Engineer: The surface our minibinder covers on L-rhamnose mutarotase from Halobacteria is made of helices, part of a strand and a long loop.

The target sequence is: MVTEDTDHDRIAMIQHLDPDRVDDYLEAHENVPEAVSEQMRASGVETFELFVEDDLSIGYLEVADFERFTEEYSDNPECEAWEREVGEYKRSGVETDDAEIPTMDHVWSLKDATE

The starting binder is: SPRMLRAVIELRDKDGEVVASIRVESDDPEEFEELIKRRYGYAKFLAMQYGPYTVDSITVRLEEN

Co-folded model of the target and the binder:
């Protein structure tokens, strides 16, 4: 039996890149540190896909508990160092009143379309 | 409610201005402490997702009454 993943959070995160640094962002992701991917797996991330078009980066993830993941990831100094590196390639921040990660609404899932 | 515990996690830029905030509320002290911990981790993650130098510090402010 395949693992049934009915409680995973499905998150699509939106990042805006510095238009002059998109190639640097892409190049950095050719060699993501193993410590970062190990932390993601340890924190229950099952899927993490990154898509880029022009200066828009979209990260899609499936994770058992998104808040737990964010806590554990942000406490890992190797992940902090990695995020600081790739953060140099992002456009300067956009203020938000709600302190929410810029995400997209999840509107439909083939996995959920079984009945 | 006079028994509701409240805190605000504030993300600030280098000039000390709040650029984002997260509110935490609970009437159970153990739950409140756990929520602050989880939401603080979320705030650190959020700070990582913004571009360079957007968030300089993260503070937790307990609210009275």
């Amino acid at each position: 039996m395949v693992t049934e993943d009915t409680d995973h959070d499905r998150i699509a995160m939106i990042q805006h890149l510095d238009p002059d640094r998109v190639d640097d962002y892409l190049e950095a992701h050719e060699n993501v540190p193993e410590a970062v991917s190990e932390q993601m797996r340890a924190s229950g991330v099952e899927t993490f896909e990154l898509f880029v078009e022009d200066d828009l980066s979209i990260g899609y993830l499936e994770v058992a508990d998104f808040e737990r993941f964010t806590e554990e990831y942000s406490d890992n100094p190797e992940c902090e160092a990695w995020e600081r590196e790739v953060g140099e390639y992002k456009r300067s921040g956009v203020e938000t009143d709600d302190a929410e990660i810029p995400t997209m609404d999840h509107v439909w899932s083939l996995k959920d379309a079984t009945e | 409610s006079p028994r509701m515990l409240r805190a605000v996690i504030e993300l600030r830029d280098k000039d000390g201005e709040v650029v984002a905030s997260i509110r935490v509320e609970s009437d159970d002290p153990e739950e409140f402490e756990e929520l602050i911990k989880r939401r603080y981790g979320y705030a650190k993650f959020l700070a990582m997702q913004y571009g360079p130098y957007t968030v300089d510090s993260i503070t937790v402010r307990l609210e009275e009454n």

Analyst: All structures and outcomes here are computed, with binding judged from modelled interfaces rather than measured. The starting binder has no reliable placement on the target.

Engineer: The first step gives the binder alanine in place of Val19 on its second strand, plus arginine for Lys37, arginine for Lys44 and asparagine for Gln49 on its first helix.

Analyst: That is a poorer predicted binder. These mostly conservative substitutions leave the placement uncertain, so contacts cannot explain the drop.

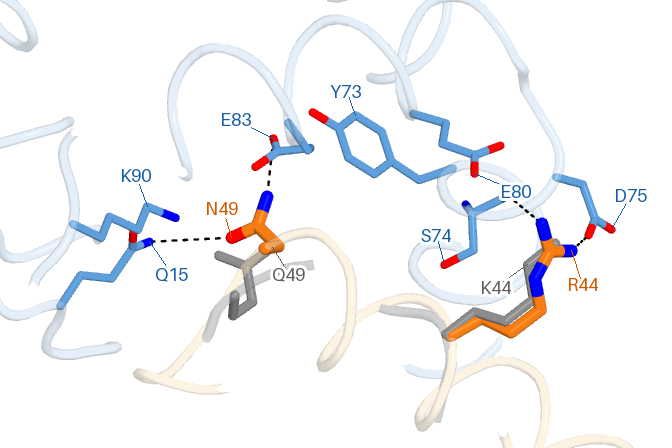
Arginine for Lys44 and asparagine for Gln49 near target Gln15, Ser74 and Glu80, with old side chains gray, new ones orange and target residues blue. Throughout, dashed lines are the polar contacts of just the one model drawn; the text goes by what most predictions agree on, which may be fewer bonds.

Engineer: From the start again, what about arginine in place of loop residue Val18, tyrosine for Lys37, leucine for Lys44 and asparagine for Met48?

Analyst: The set is expected to reduce affinity, again without a dependable pose to interpret.

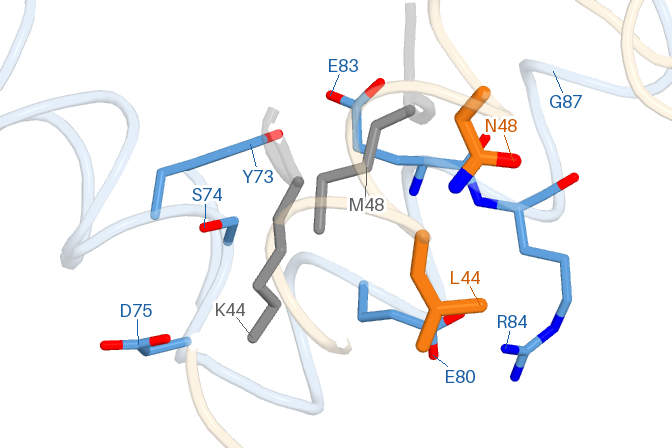
Asparagine for Met48 and leucine for Lys44 near target Tyr73, Ser74 and Glu80.

Engineer: And leucine in place of both Tyr42 and Phe45 on that helix?

Analyst: Predicted affinity falls. Two aromatic rings are gone, but neither version docks convincingly. The start remains the current lead.

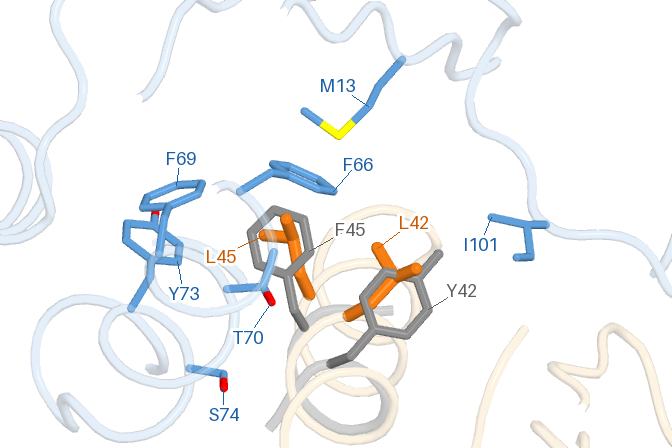
Leucines for Phe45 and Tyr42 near target Met13, Phe66 and Ile101.

Engineer: Next come arginine in place of strand residue Ala20, serine for helix residue Leu46 and glutamine for loop residue Tyr53.

Analyst: This is a better predicted binder and becomes the current lead. A credible pose appears along the target's long loop. Arg20 hydrogen-bonds to the target backbone at Asp98 and lies against Asp98 and Glu100. Ser46 bonds to the backbone of target Glu100 and touches Ile101, while Gln53 rests on target Ser92. A small side chain at 46 may let the helix sit closer, though no substitution is isolated.

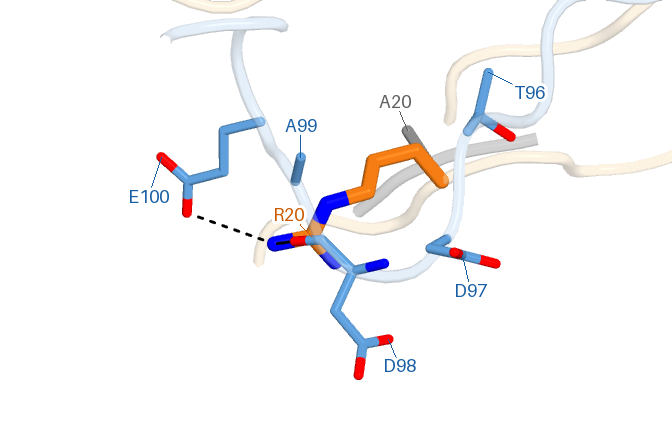
Arginine for Ala20 beside target Asp98, Ala99 and Glu100.

Engineer: On that lead, what about tyrosine in place of Arg39 in the helix and aspartate for Gln53?

Analyst: The pair is expected to reduce affinity, and the pose becomes uncertain. Tyrosine cannot keep Arg39's salt bridge to target Glu100, and aspartate brings negative charge to an already acidic target. Either could matter.

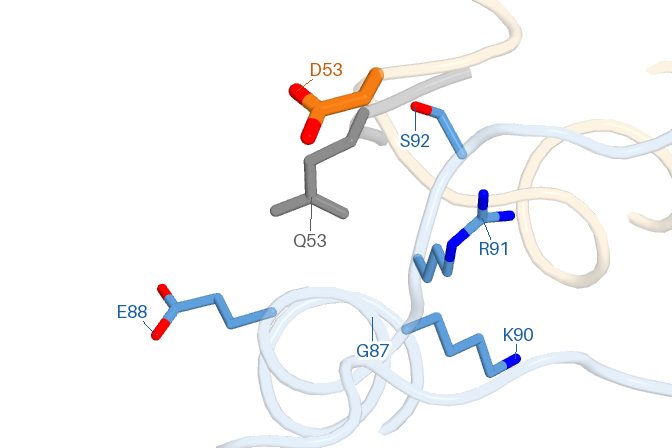
Aspartate for Gln53 near target Glu88, Arg91 and Ser92.

Engineer: Glutamate in place of Lys37, with tyrosine for loop residue Pro52?

Analyst: A far poorer predicted binder results, with no settled pose. Lys37 grazes target Glu71, which might repel a glutamate. Pro52 sits against target Gly87, where tyrosine may fit badly.

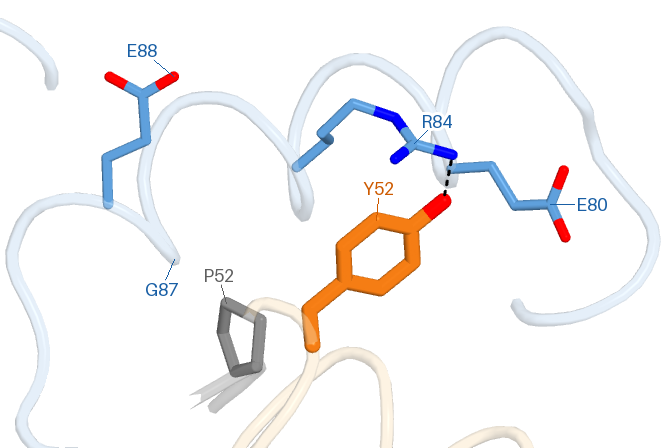
Tyrosine for Pro52 near target Arg84, Gly87 and Glu88.

Engineer: Asparagine in place of Lys37, then glutamine for Gly51, histidine for Gln53 and tryptophan for Thr54 in the loop?

Analyst: Together they are expected to reduce affinity. In the lead, Gly51 brushes target Lys90 and Thr54 lies on target Val94. Larger residues may crowd this stretch, but the variant has no reliable pose to confirm it.

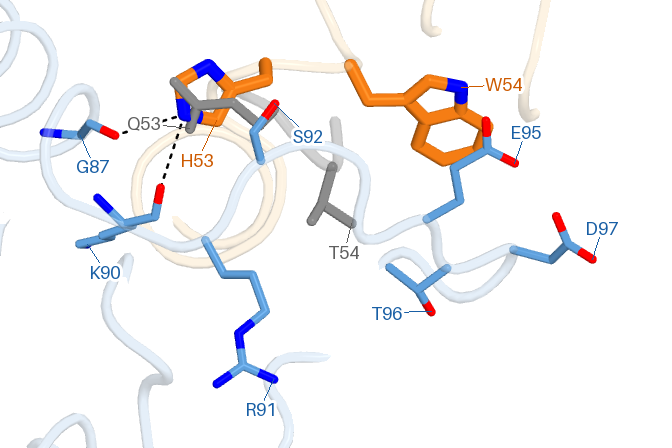
Histidine for Gln53 and tryptophan for Thr54 near target Arg91, Ser92 and Thr96.

Engineer: Asparagine in place of Phe45 and histidine for Gln49?

Analyst: Predicted affinity drops sharply, and the docking is no longer trustworthy. Phe45 nestles among target Met13, Phe66, Phe69, Thr70, Tyr73 and Ile101, a largely hydrophobic pocket ill suited to small, polar asparagine. Gln49 touches target Met13 and Pro102 and hydrogen-bonds to Gln15, a geometry histidine may not reproduce.

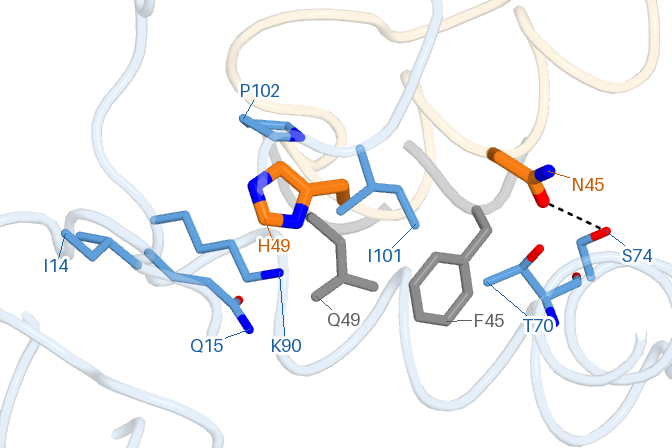
Histidine for Gln49 and asparagine for Phe45 near target Gln15, Ile101 and Pro102.

Engineer: Leucine in place of Ser46, with proline for Gln53?

Analyst: This is a poorer predicted binder, its placement unclear. Leucine lacks serine's hydroxyl and needs more room beside target Ile101, while proline may constrain the binder loop near target Ser92.

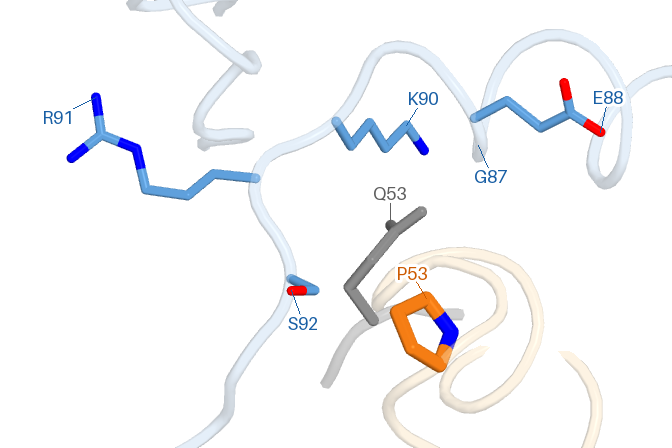
Proline for Gln53 near target Lys90, Arg91 and Ser92.

Engineer: Lysine in place of Arg39 and alanine for Ser46?

Analyst: Affinity is expected to stay about the same, so the lead stands. Lys39 pairs with target Glu67 instead of Glu100. Ala46 still touches target Ile101 without serine's hydrogen bond. The binder gains bonds to target Asp75 and Lys90 but loses contacts at Thr96 and Asp98. Small size may matter more at 46 than the hydroxyl.

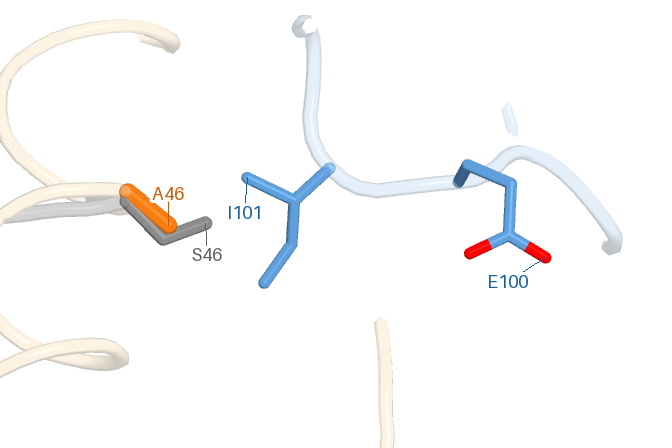
Alanine for Ser46 beside target Glu100 and Ile101.

Engineer: Asparagine in place of Lys44, histidine for Phe45, threonine for Tyr50 and tyrosine for Thr54?

Analyst: These are expected to reduce affinity greatly, and no firm pose survives. Lys44 bonds to the backbone of target Ser74 and forms a salt bridge with Glu80, which neutral asparagine cannot. Histidine makes the pocket residue more polar, and threonine probably cannot match Tyr50's reach across target Val94, Thr96 and Pro102. Their separate costs are unknown.

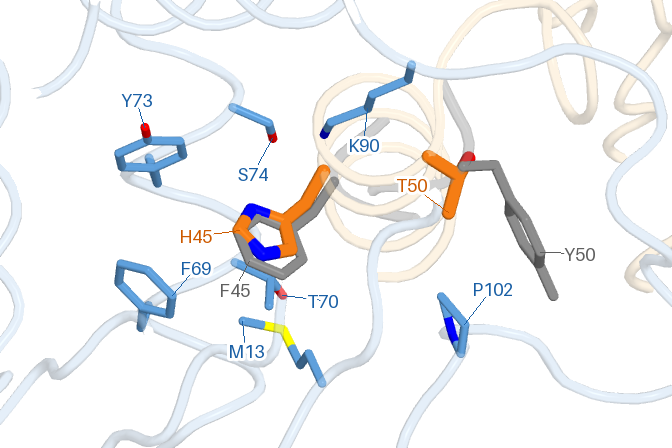
Histidine for Phe45 and threonine for Tyr50, overlaid on the earlier pose, near target Met13, Tyr73 and Pro102.

Engineer: Alanine in place of Arg20 and valine for Thr54?

Analyst: That makes a far better predicted binder, now the current lead. The restored Ala20 gives up arginine's hydrogen bond and rests against target Asp98 and Ala99. Val54 keeps the contact with target Val94, now with a fully nonpolar side chain. Binder Ile22 and Ser46 reach target Ala99, and Gln49 gains a backbone hydrogen bond with target Lys90. The Arg39 salt bridge and Tyr42's contact with target Thr70 disappear, so snug packing may outweigh that charge pair.

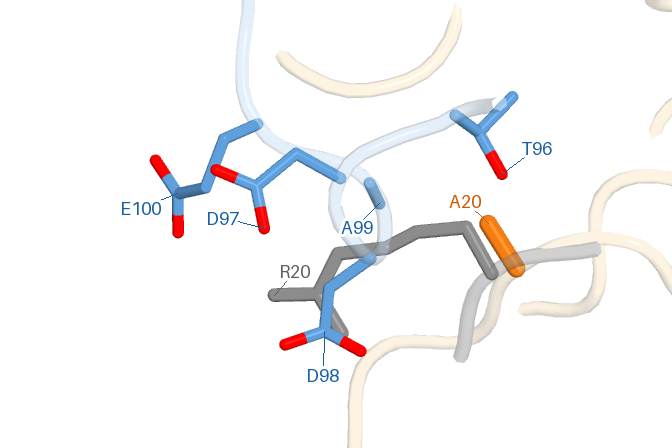
Alanine for Arg20 beside target Asp98, Ala99 and Glu100.

Engineer: Serine in place of helix residue Arg38, with valine for Ile58 on the third strand?

Analyst: The pair is expected to enhance affinity and is carried forward. Ser38 hydrogen-bonds to target Glu71, where arginine only rested against it. Position 58 has no lasting target contact either way, but nearby binder Asp56 gains a salt bridge and a backbone hydrogen bond with target Arg84.

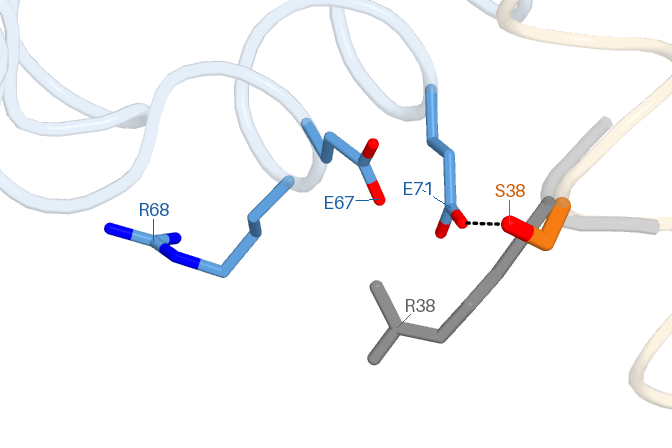
Serine for Arg38 near target Glu67, Arg68 and Glu71.

Engineer: Valine in place of Ala20 and leucine for Phe45?

Analyst: The result is a much poorer predicted binder with no dependable pose. Leucine is hydrophobic but may fill the pocket less well than a flat ring. Branched valine could also disturb the fit against target Asp98 and Ala99.

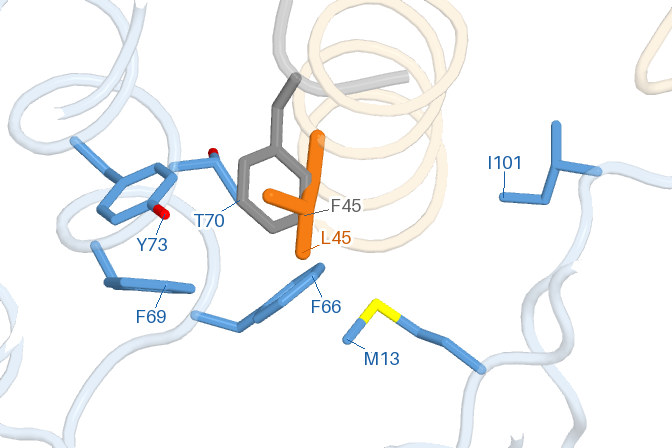
Leucine for Phe45 among target Met13, Phe66, Phe69, Tyr73 and Ile101.

Engineer: Asparagine in place of both Val19 and Pro52?

Analyst: Predicted affinity is essentially unchanged, and the lead stays. Position 19 keeps its backbone hydrogen bond with target Thr96. Asn52 adds hydrogen bonds to target Arg84, Gly87 and Glu88, and binder Tyr50 gains one to the backbone of target Glu100. These may merely replace bonds to water.

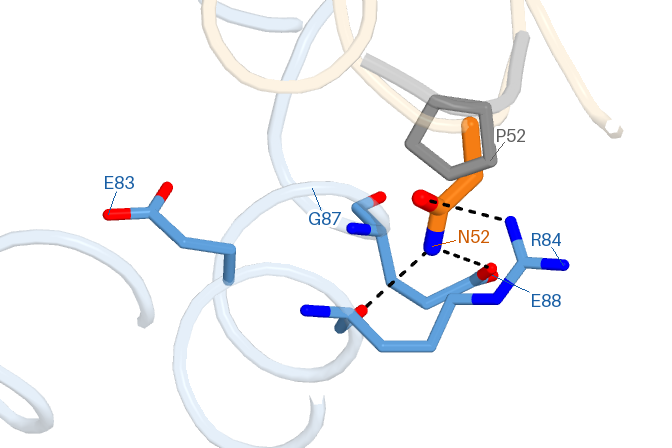
Asparagine for Pro52 near target Arg84, Gly87 and Glu88.

Engineer: Arginine in place of both Glu34 and Ser38 in the helix, isoleucine for loop residue Val55 and threonine for strand residue Ser57?

Analyst: This set is expected to enhance affinity and takes the lead. Ile55 settles against target Thr96, which valine only skims. Arg38 merely brushes target Glu67 and Glu71, and positions 34 and 57 make no persistent contact. Hydrogen bonds to target Thr96, Asp97 and Arg84 are lost, so contacts explain the gain only partly. Added positive charge may suit the acidic surface.

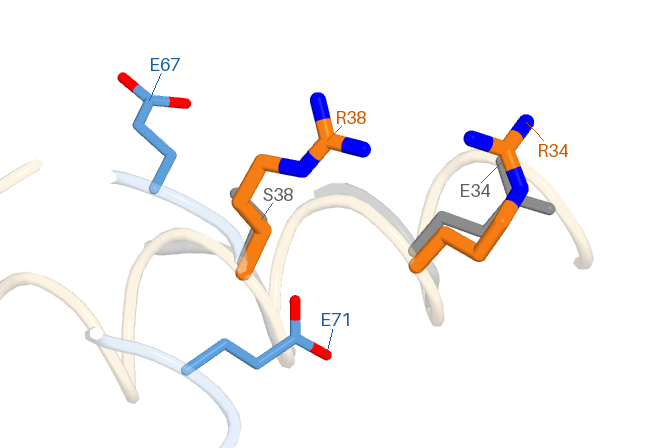
Arginines for Ser38 and Glu34 near target Glu67 and Glu71.

Engineer: Which design is best overall?

Analyst: That last one, a far better predicted binder than the start, with a confidently modelled interface. It retains Arg34, Ser46, Gln53, Val54, Ile55, Thr57 and Val58.

Its sequence is: SPRMLRAVIELRDKDGEVVASIRVESDDPEEFERLIKRRYGYAKFSAMQYGPQVIDTVTVRLEEN

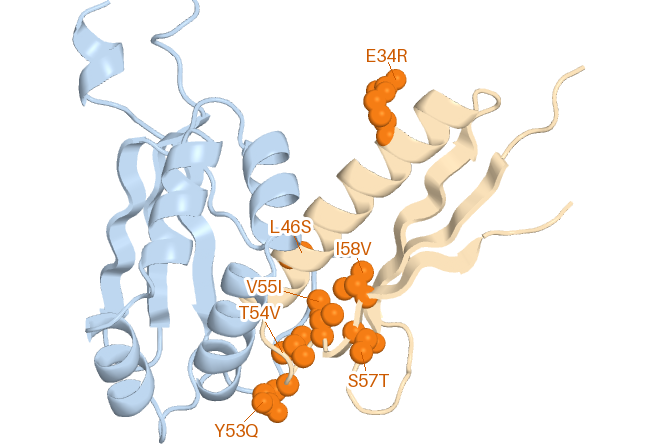
The final complex, with the target pale blue, the binder pale orange and side chains that differ from the start as orange spheres.

Engineer: What does this target want from a binder?

Analyst: The predictions favor a helix with phenylalanine at 45 in the hydrophobic pocket and a small residue at 46 beside target Ile101. Around them, Tyr42 meets target Glu100 and Ile101, Met48 lies on target Tyr73, Gln49 bonds to target Gln15, and Tyr50 covers target Pro102. Lysines at 37 and 44 pair with target Glu71 and Glu80. Along the target's long loop, the favored residues are alanine at 20 and aliphatic side chains at 11, 22, 54 and 55.

The predictions argue against replacing Phe45, putting bulky residues at 46 or aromatic ones at 52 and 54, and adding acids at 37 or 53. Each of those warnings comes from combined substitutions, so none is established alone.